Substitutions in a minibinder against a Novosphingobium regulator

Our target was a putative transcriptional regulator from an unclassified Novosphingobium, possibly a single domain of it.

Target sequence: MGTYDQNMERHSNRHLMVGVTLRGLQLLTRELGLDLFSQPALEMLFHLYAKPDGPPCSLTGLTSVSSTSERNSQRIVHRMVKEAMVRTGPDDCDGRRTIVDLTDRGRQAIDRFLDDWATSAEVLALLDRNSTSRR

Starting binder: DDEEELDELELEFEEFVKYVESSSSHNREAKLWVIIFKLFFKKLKKKAKEYGLSPDEWRDLFEAFFEFLLEMVEFFLEDEEDD

Backbone model:
């Protein structure tokens, strides 16, 4: 009983962030669909998204960040190409290499996910709870 | 001097994020969610700035966010070690 207030406070913060996370999952599934909502697909997509100004990402470099087999990772990349989320092509500097990039559609889908998440009712509730003056 | 206080606060929390990244680097689920939450936090900062938070309100937000992130990472790391 003596720690009840502290446990209630931790439970409230955890409850709010669980709601924020569940909304994020819903928005991500909306943008990507169930076929691309998997650990390996997300690892590769967010790797590409996080490097907009870096050197081109090779197919081997991209699949190396995936938590599944090389063969399965390449199948997922093929699916992402079919869904127009990424594109592949030869490296201008080394024609033996295949590069992989997000398309405009792919980048916009992740941008919408992040923007809609940051403005969701769950995030606004978090901001409101944490906007109370400490005075 | 609110702008200087906010800059110092952001540097402090960037160090916390680096710590969480290092602690989560071996767990694939934790690593992925840390990446996603980092990207989300970048957007959240932009929205909170437009919302007009004071430095104290920023501190509360950063602390709530990183407390949750640490708990999430600890959850995934504990799940690796079965009793």
């Amino acid at each position: 009983m003596g720690t009840y207030d502290q446990n209630m406070e931790r439970h409230s913060n955890r409850h709010l962030m669980v709601g924020v996370t569940l909304r994020g999952l819903q928005l991500l599934t909306r943008e990507l669909g169930l076929d691309l909502f998997s650990q390996p697909a997300l690892e590769m997509l967010f790797h590409l998204y996080a490097k907009p100004d870096g050197p081109p990402c090779s197919l081997t470099g991209l699949t190396s960040v995936s938590s599944t087999s090389e063969r399965n990772s390449q199948r997922i990349v093929h699916r992402m190409v079919k869904e127009a989320m990424v594109r592949t092509g030869p490296d201008d500097c080394d024609g033996r290499r295949t590069i992989v990039d997000l398309t405009d559609r792919g980048r916009q889908a992740i941008d919408r996910f992040l923007d809609d998440w940051a403005t969701s009712a769950e995030v606004l509730a978090l901001l409101d709870r944490n906007s109370t003056s400490r005075r | 001097d609110d702008e200087e206080e906010l800059d110092e606060l952001e540097l402090e929390f960037e160090e916390f994020v680096k710590y969480v990244e290092s602690s989560s680097s071996h767990n694939r689920e934790a690593k992925l969610w840390v990446i996603i939450f980092k990207l989300f936090f970048k957007k959240l900062k932009k929205k909170a700035k437009e919302y007009g938070l004071s430095p104290d309100e920023w501190r509360d937000l950063f602390e709530a966010f990183f407390e949750f992130l640490l708990e999430m990472v600890e959850f995934f790391l504990e799940d690796e070690e079965d009793d």

All the structures and binding outcomes here were computed, and none was measured.

1. In the modelled complex, L61Q bound far less favorably than the baseline, our starting binder. Leu61, in the binder's third helix, had rested against target Leu126 and Leu127. Glutamine kept only Leu127, and binder Glu57 lost target Ser131. A polar amide was probably a poor partner for these greasy side chains.

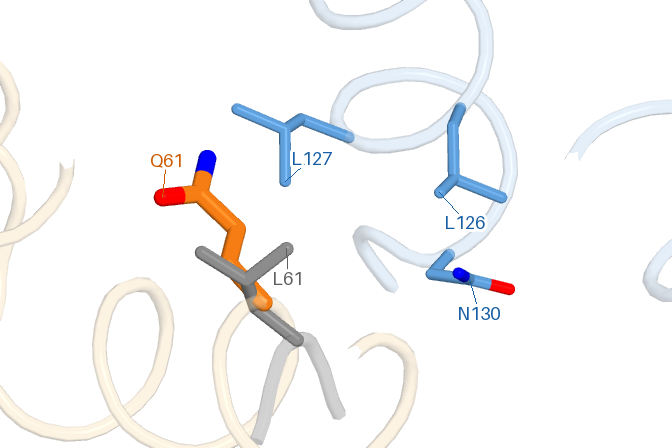
L61Q beside target Leu126, Leu127 and Asn130, with the old side chain gray, the new one orange and target residues blue. Dashes in these pictures mark polar contacts in a single prediction; only those that persist from model to model count as bonds in the text.

2. For E71R, the predicted verdict was roughly neutral, so the baseline stayed. Binder Glu71, also in helix 3, had formed salt bridges with target Arg10 and Arg14, whereas arginine found no steady partner. Elsewhere, binder Arg28 gained a hydrogen bond to the backbone of target Val65, and binder Lys47 lost target Thr119. Apparently the salt bridges contributed little, or their loss was offset.

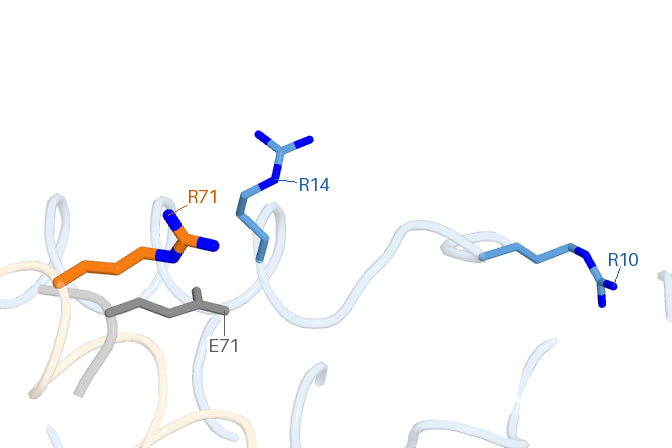
E71R with target Arg10 and Arg14.

3. Following K43Y, the target was predicted to be bound far worse than by the baseline. Lys43, in the binder's second helix, had lain against target Leu114 and paired its charge with target Asp115. Tyrosine cannot make that salt bridge, and its ring is bulky. Either could have mattered, but the variant could not be placed reliably on the target, so its contacts remained unknown.

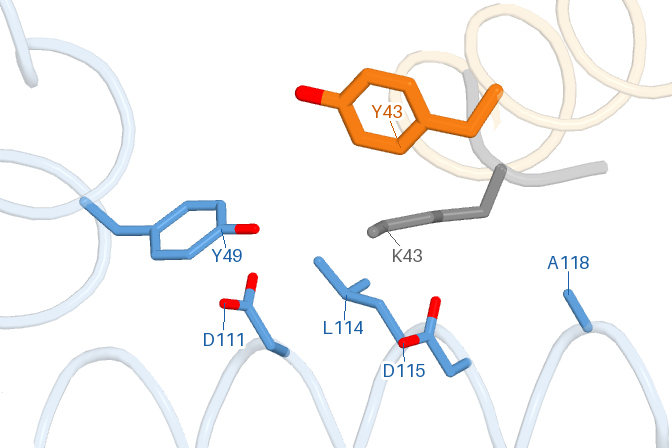
K43Y laid onto the earlier design's pose, with target Tyr49, Asp111, Leu114, Asp115 and Ala118.

4. The binder bearing E57D performed about like the baseline in the predictions and was not kept. Glu57, in binder helix 3, had touched Ser131 in a target loop. The shorter aspartate retained this contact and also met target Thr132, hydrogen bonding to its side chain and backbone. Binder Leu32, meanwhile, lost target Gln39. Extra hydrogen bonds thus brought no clear net gain.

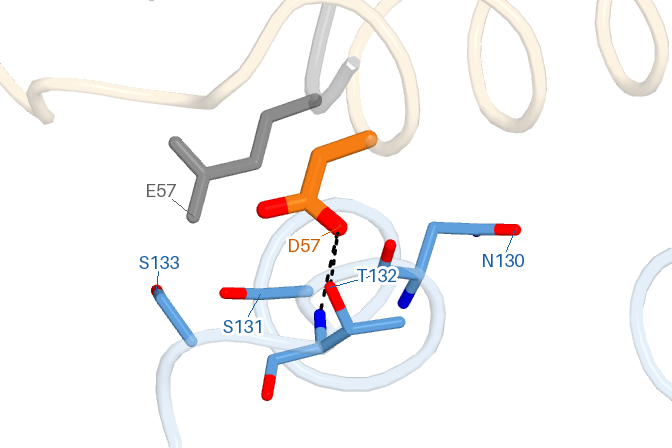
E57D with target Asn130, Ser131, Thr132 and Ser133.

5. Next we looked at F68Y, which was predicted to enhance binding and became the baseline. Phe68, in binder helix 3, had leaned on target Met17. Tyrosine kept that contact, added target Val18 and hydrogen bonded to target Thr21. Farther away, binder Tyr51 settled against target Leu124 and Asp128, and binder Leu53 against target Leu127. The likely advantage was that the ring preserved the nonpolar packing while its new hydroxyl found a partner.

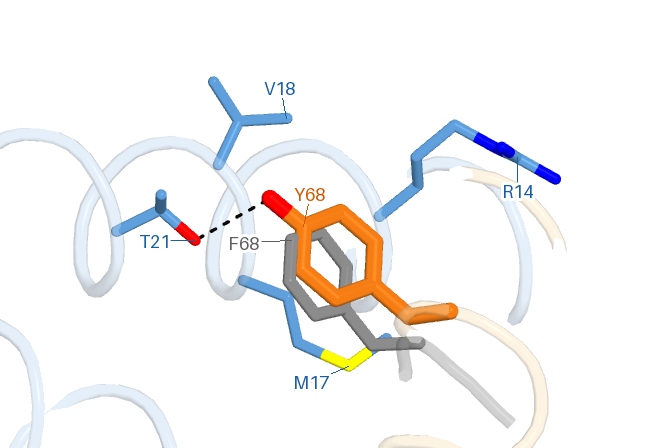
F68Y with target Arg14, Met17, Val18 and Thr21.

6. Modelled with the target, A64N bound far less favorably than the new baseline. Ala64, in binder helix 3, had only grazed target Met17. Asparagine reached target Asn13, but binder Phe37, Leu53 and Phe65 lost their hold on target Thr21, Leu127 and Val20, respectively. The larger, polar side chain may have disturbed how the binder's helices sat on the target.

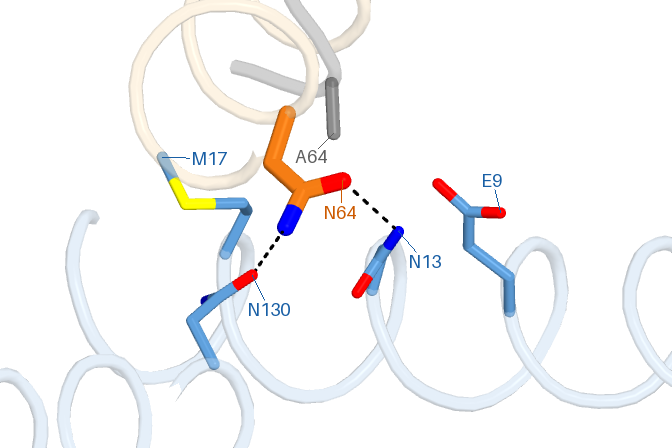
A64N with target Glu9, Asn13, Met17 and Asn130.

7. The computed verdict on L61R was strongly destabilizing for binding. In this baseline, binder Leu61 touched target Leu126 and Asn130. Arginine instead lay against target Leu127 and hydrogen bonded to the backbone of Leu126 and Leu127. Binder Leu44 gained target Leu127, but binder Phe37 lost target Thr21, and binder Glu57 lost target Ser131 and its bond to the Thr132 backbone. Polar bonds seemed a poor exchange for leucine's fit.

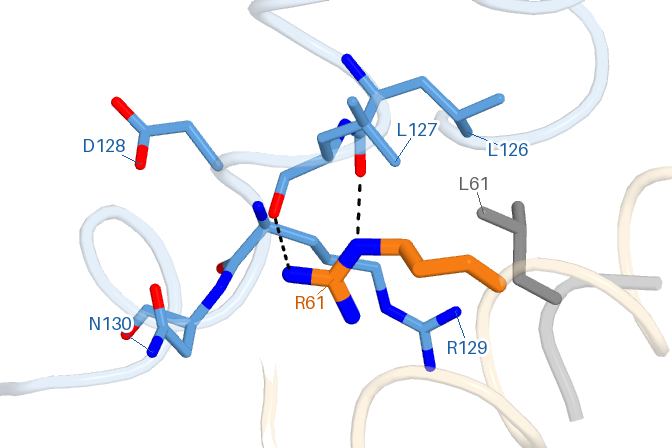
L61R with target Leu126, Leu127, Asp128, Arg129 and Asn130.

8. With E57Y, we could expect the target to be bound far worse than by the baseline. Binder Glu57 by now both touched target Ser131 and hydrogen bonded to target Thr132. Tyrosine gave these up and merely brushed target Leu127. Although binder Leu61 gained that leucine, binder Tyr51 lost target Asp128 and binder Phe37 lost target Thr21. Since aspartate had been tolerated, this loop appeared to suit a carboxylate better than a large ring.

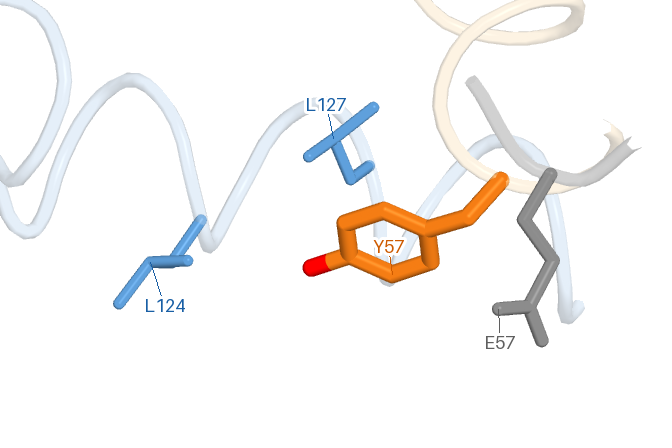
E57Y, with the old binder laid onto the new pose, beside target Leu124 and Leu127.

9. The binder bearing G52W underperformed the baseline in the predictions. Neither glycine nor tryptophan at this binder loop position touched the target steadily, so direct contacts did not explain the result. Next door, however, binder Tyr51 lost its packing and hydrogen bond with target Asp128, while binder Leu61 traded target Asn130 for Leu127. Glycine allows backbone angles that other residues resist, and the loop may have needed that freedom.

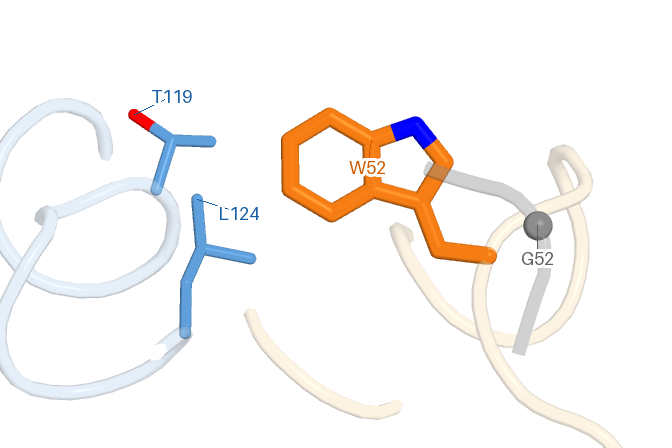
G52W, with the old binder laid onto the new pose, beside target Thr119 and Leu124.

10. We then came to L61E, which was predicted to reduce binding sharply. Glutamate exchanged binder Leu61's contacts with target Leu126 and Asn130 for a salt bridge to target Arg129. Binder Arg28 also lost a backbone hydrogen bond with target Gln39, and binder Phe37 lost target Thr21. Even with a charged partner available, a polar residue apparently could not replace the nonpolar packing.

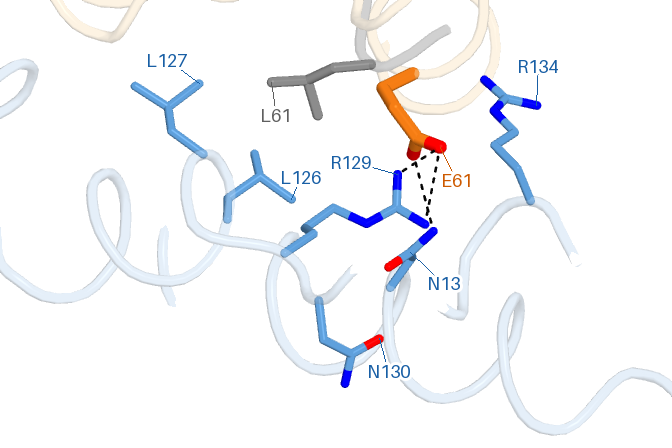
L61E with target Asn13, Leu126, Leu127, Arg129, Asn130 and Arg134.

11. In the computed complex, R28H bound more favorably than the baseline, and it was carried forward alongside F68Y. Arg28, in binder helix 2, had touched target Ser67 and made hydrogen bonds, involving backbone atoms, with target Gln39 and Val65. Histidine kept only Ser67, and binder Leu61 lost target Asn130. These losses did not explain the improvement, though a shorter side chain may cost less to hold in place.

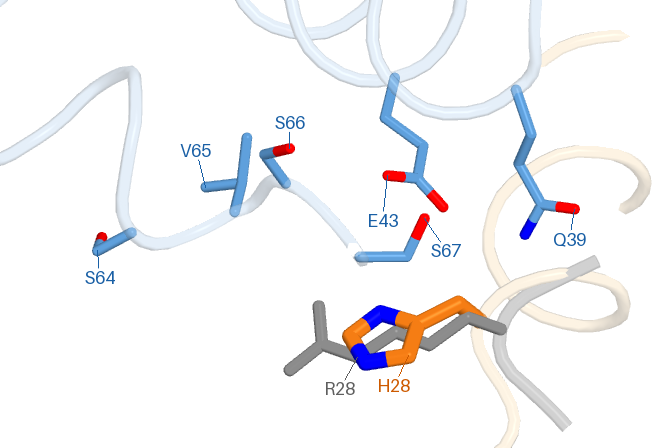
R28H with target Gln39, Glu43, Ser64, Val65, Ser66 and Ser67.

12. F40L was predicted to be destabilizing for binding relative to that new baseline. Phe40, in binder helix 2, had spanned target Val20, Trp117, Ala118 and Val123. Leucine reached only Trp117 and Ala118. Binder Trp33, Lys43 and Leu44 picked up contacts, but binder Tyr51 lost target Leu127 and Asp128. Leucine was suitably greasy but probably too small to fill the pocket.

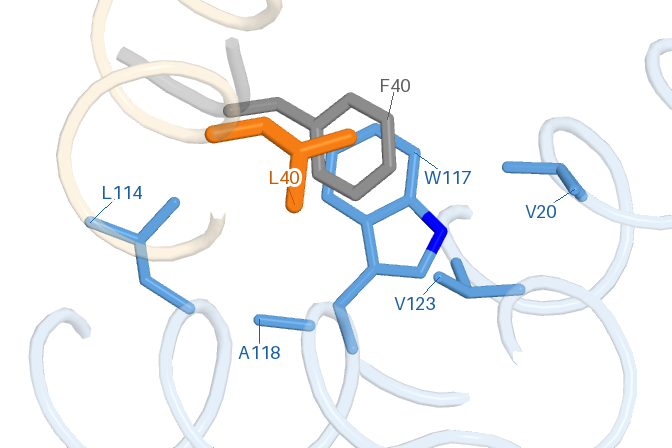
F40L with target Val20, Leu114, Trp117, Ala118 and Val123.

13. After I36M, the target was expected to be bound about as well as by the baseline, which we kept. Ile36, in binder helix 2, had nestled against target Phe46, Phe113 and Trp117. Methionine held on to Phe46 and exchanged the others for target Leu28. Binder Trp33 gained target Thr21, and binder Ile35 gained target Phe46. This patch seemed able to accept another nonpolar shape.

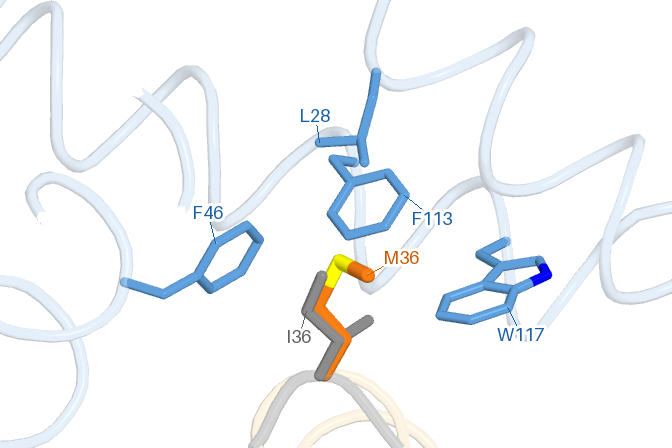
I36M with target Leu28, Phe46, Phe113 and Trp117.

14. The binder bearing L61Y fell short of the baseline in the modelling. Binder Leu61 now touched only target Leu126, and tyrosine added target Leu127. Binder Lys43 gained packing on target Asp115, but binder Tyr51 lost packing on target Asp128 and Ser131, and binder Leu53 also lost Ser131. The ring may have made room for itself at its neighbors' expense.

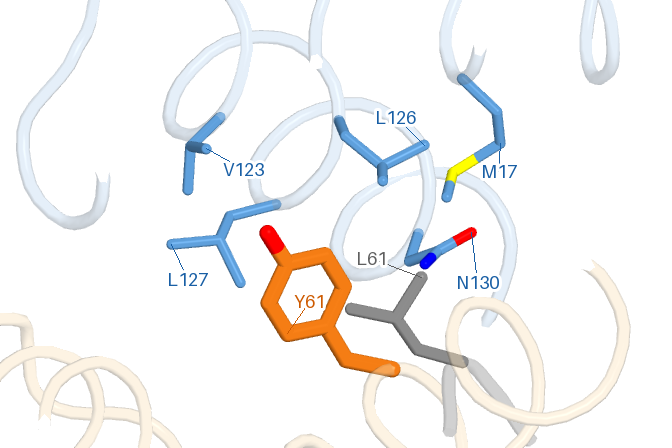
L61Y with target Met17, Val123, Leu126, Leu127 and Asn130.

15. We also examined E71P, and the prediction was reduced binding. Binder Glu71's salt bridge to target Arg14 disappeared, proline made no lasting contact, and binder Leu32 gained target Phe46. Arginine had given up this bridge at no evident cost, so the likelier cause was the backbone. Proline lacks the amide hydrogen that a helix relies on and could have distorted helix 3.

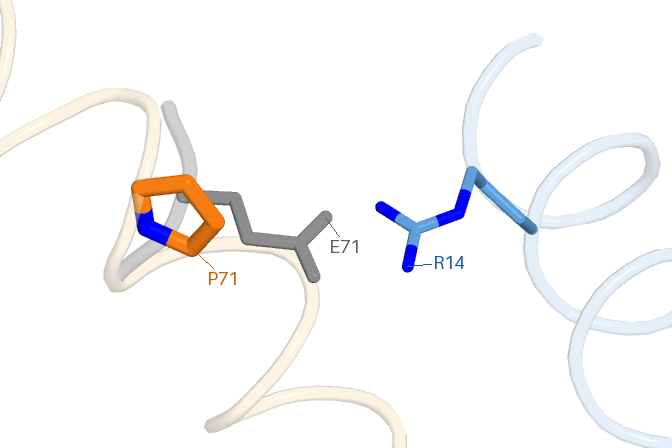
E71P with target Arg14.

16. In the predicted complex, F40H bound far less favorably than the baseline. Of binder Phe40's partners, histidine retained target Trp117 but lost Val20, Ala118 and Val123. Binder Tyr68 gained packing on target Thr21, while binder Tyr51 lost target Asp128 and Ser131. Taken with the leucine result, this suggested that the pocket needed both size and nonpolar character, and that a smaller, polar ring offered too little of either.

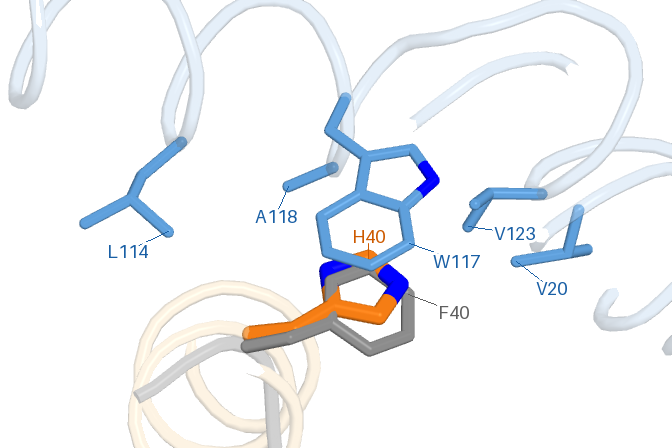
F40H with target Val20, Leu114, Trp117, Ala118 and Val123.

17. For L61F, the computed verdict was destabilizing for binding. Phenylalanine kept binder Leu61's contact with target Leu126 and added target Leu127 and Asn130. Yet binder Tyr51 lost target Ser131, and binder Phe65 lost target Val20. As with tyrosine, the ring touched more of the target while other residues slipped, which pointed to bulk as the problem more than tyrosine's hydroxyl.

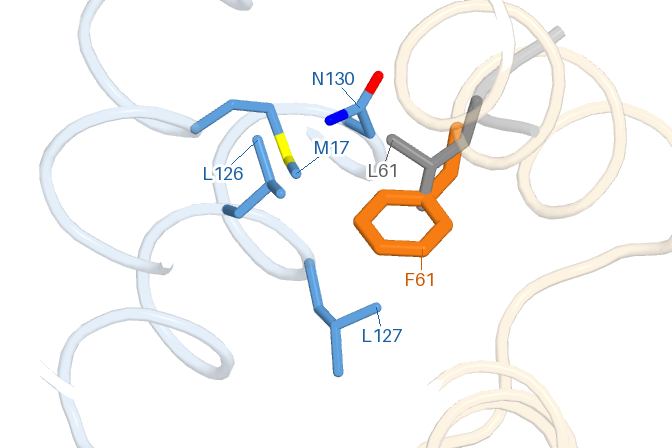
L61F with target Met17, Leu126, Leu127 and Asn130.

The best design overall was therefore R28H+F68Y. It was predicted to bind far better than the starting binder, and its interface was modelled with confidence.

Final binder: DDEEELDELELEFEEFVKYVESSSSHNHEAKLWVIIFKLFFKKLKKKAKEYGLSPDEWRDLFEAFFEYLLEMVEFFLEDEEDD

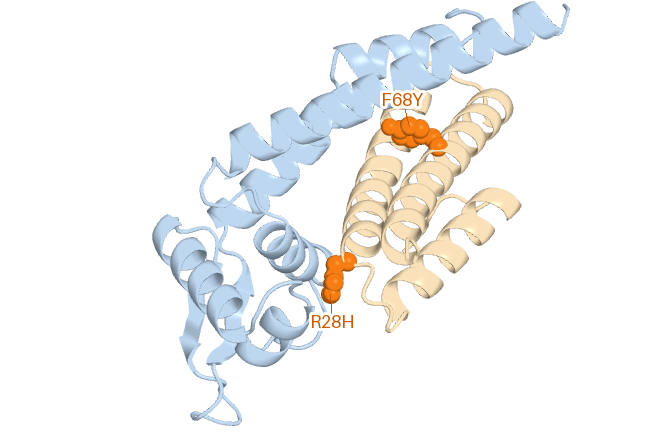
The whole final complex, with the target pale blue, the binder pale orange and the side chains that differ from the start as orange spheres.

So what did this target want? The predictions favored a nonpolar core along binder helix 2, with Phe40 filling the pocket formed by target Val20, Trp117, Ala118 and Val123, and isoleucine or methionine at binder position 36 against target Phe46. Binder Leu32, Trp33, Phe37, Leu39 and Phe65 extended the core, although none was varied. In binder helix 3, they favored leucine at 61 against target Leu126, a small alanine at 64, and tyrosine at 68 to cover target Met17 and Val18 while bonding to Thr21.

Around that core, the predictions favored binder Lys43 opposite target Asp115, an acidic residue at binder position 57 beside target Ser131 and Thr132, and histidine over arginine at binder position 28. Binder Tyr51 was never substituted, but its contact with target Asp128 weakened in several poorer designs, so it looked worth preserving.

On the binder, the predictions argued against polar or aromatic residues at 61, smaller or more polar ones at 40, tyrosine at 43 or 57, asparagine at 64, tryptophan in place of Gly52, and proline at 71. They favored a new polar bond when it preserved the surrounding packing, as with Tyr68, and disfavored one that displaced it.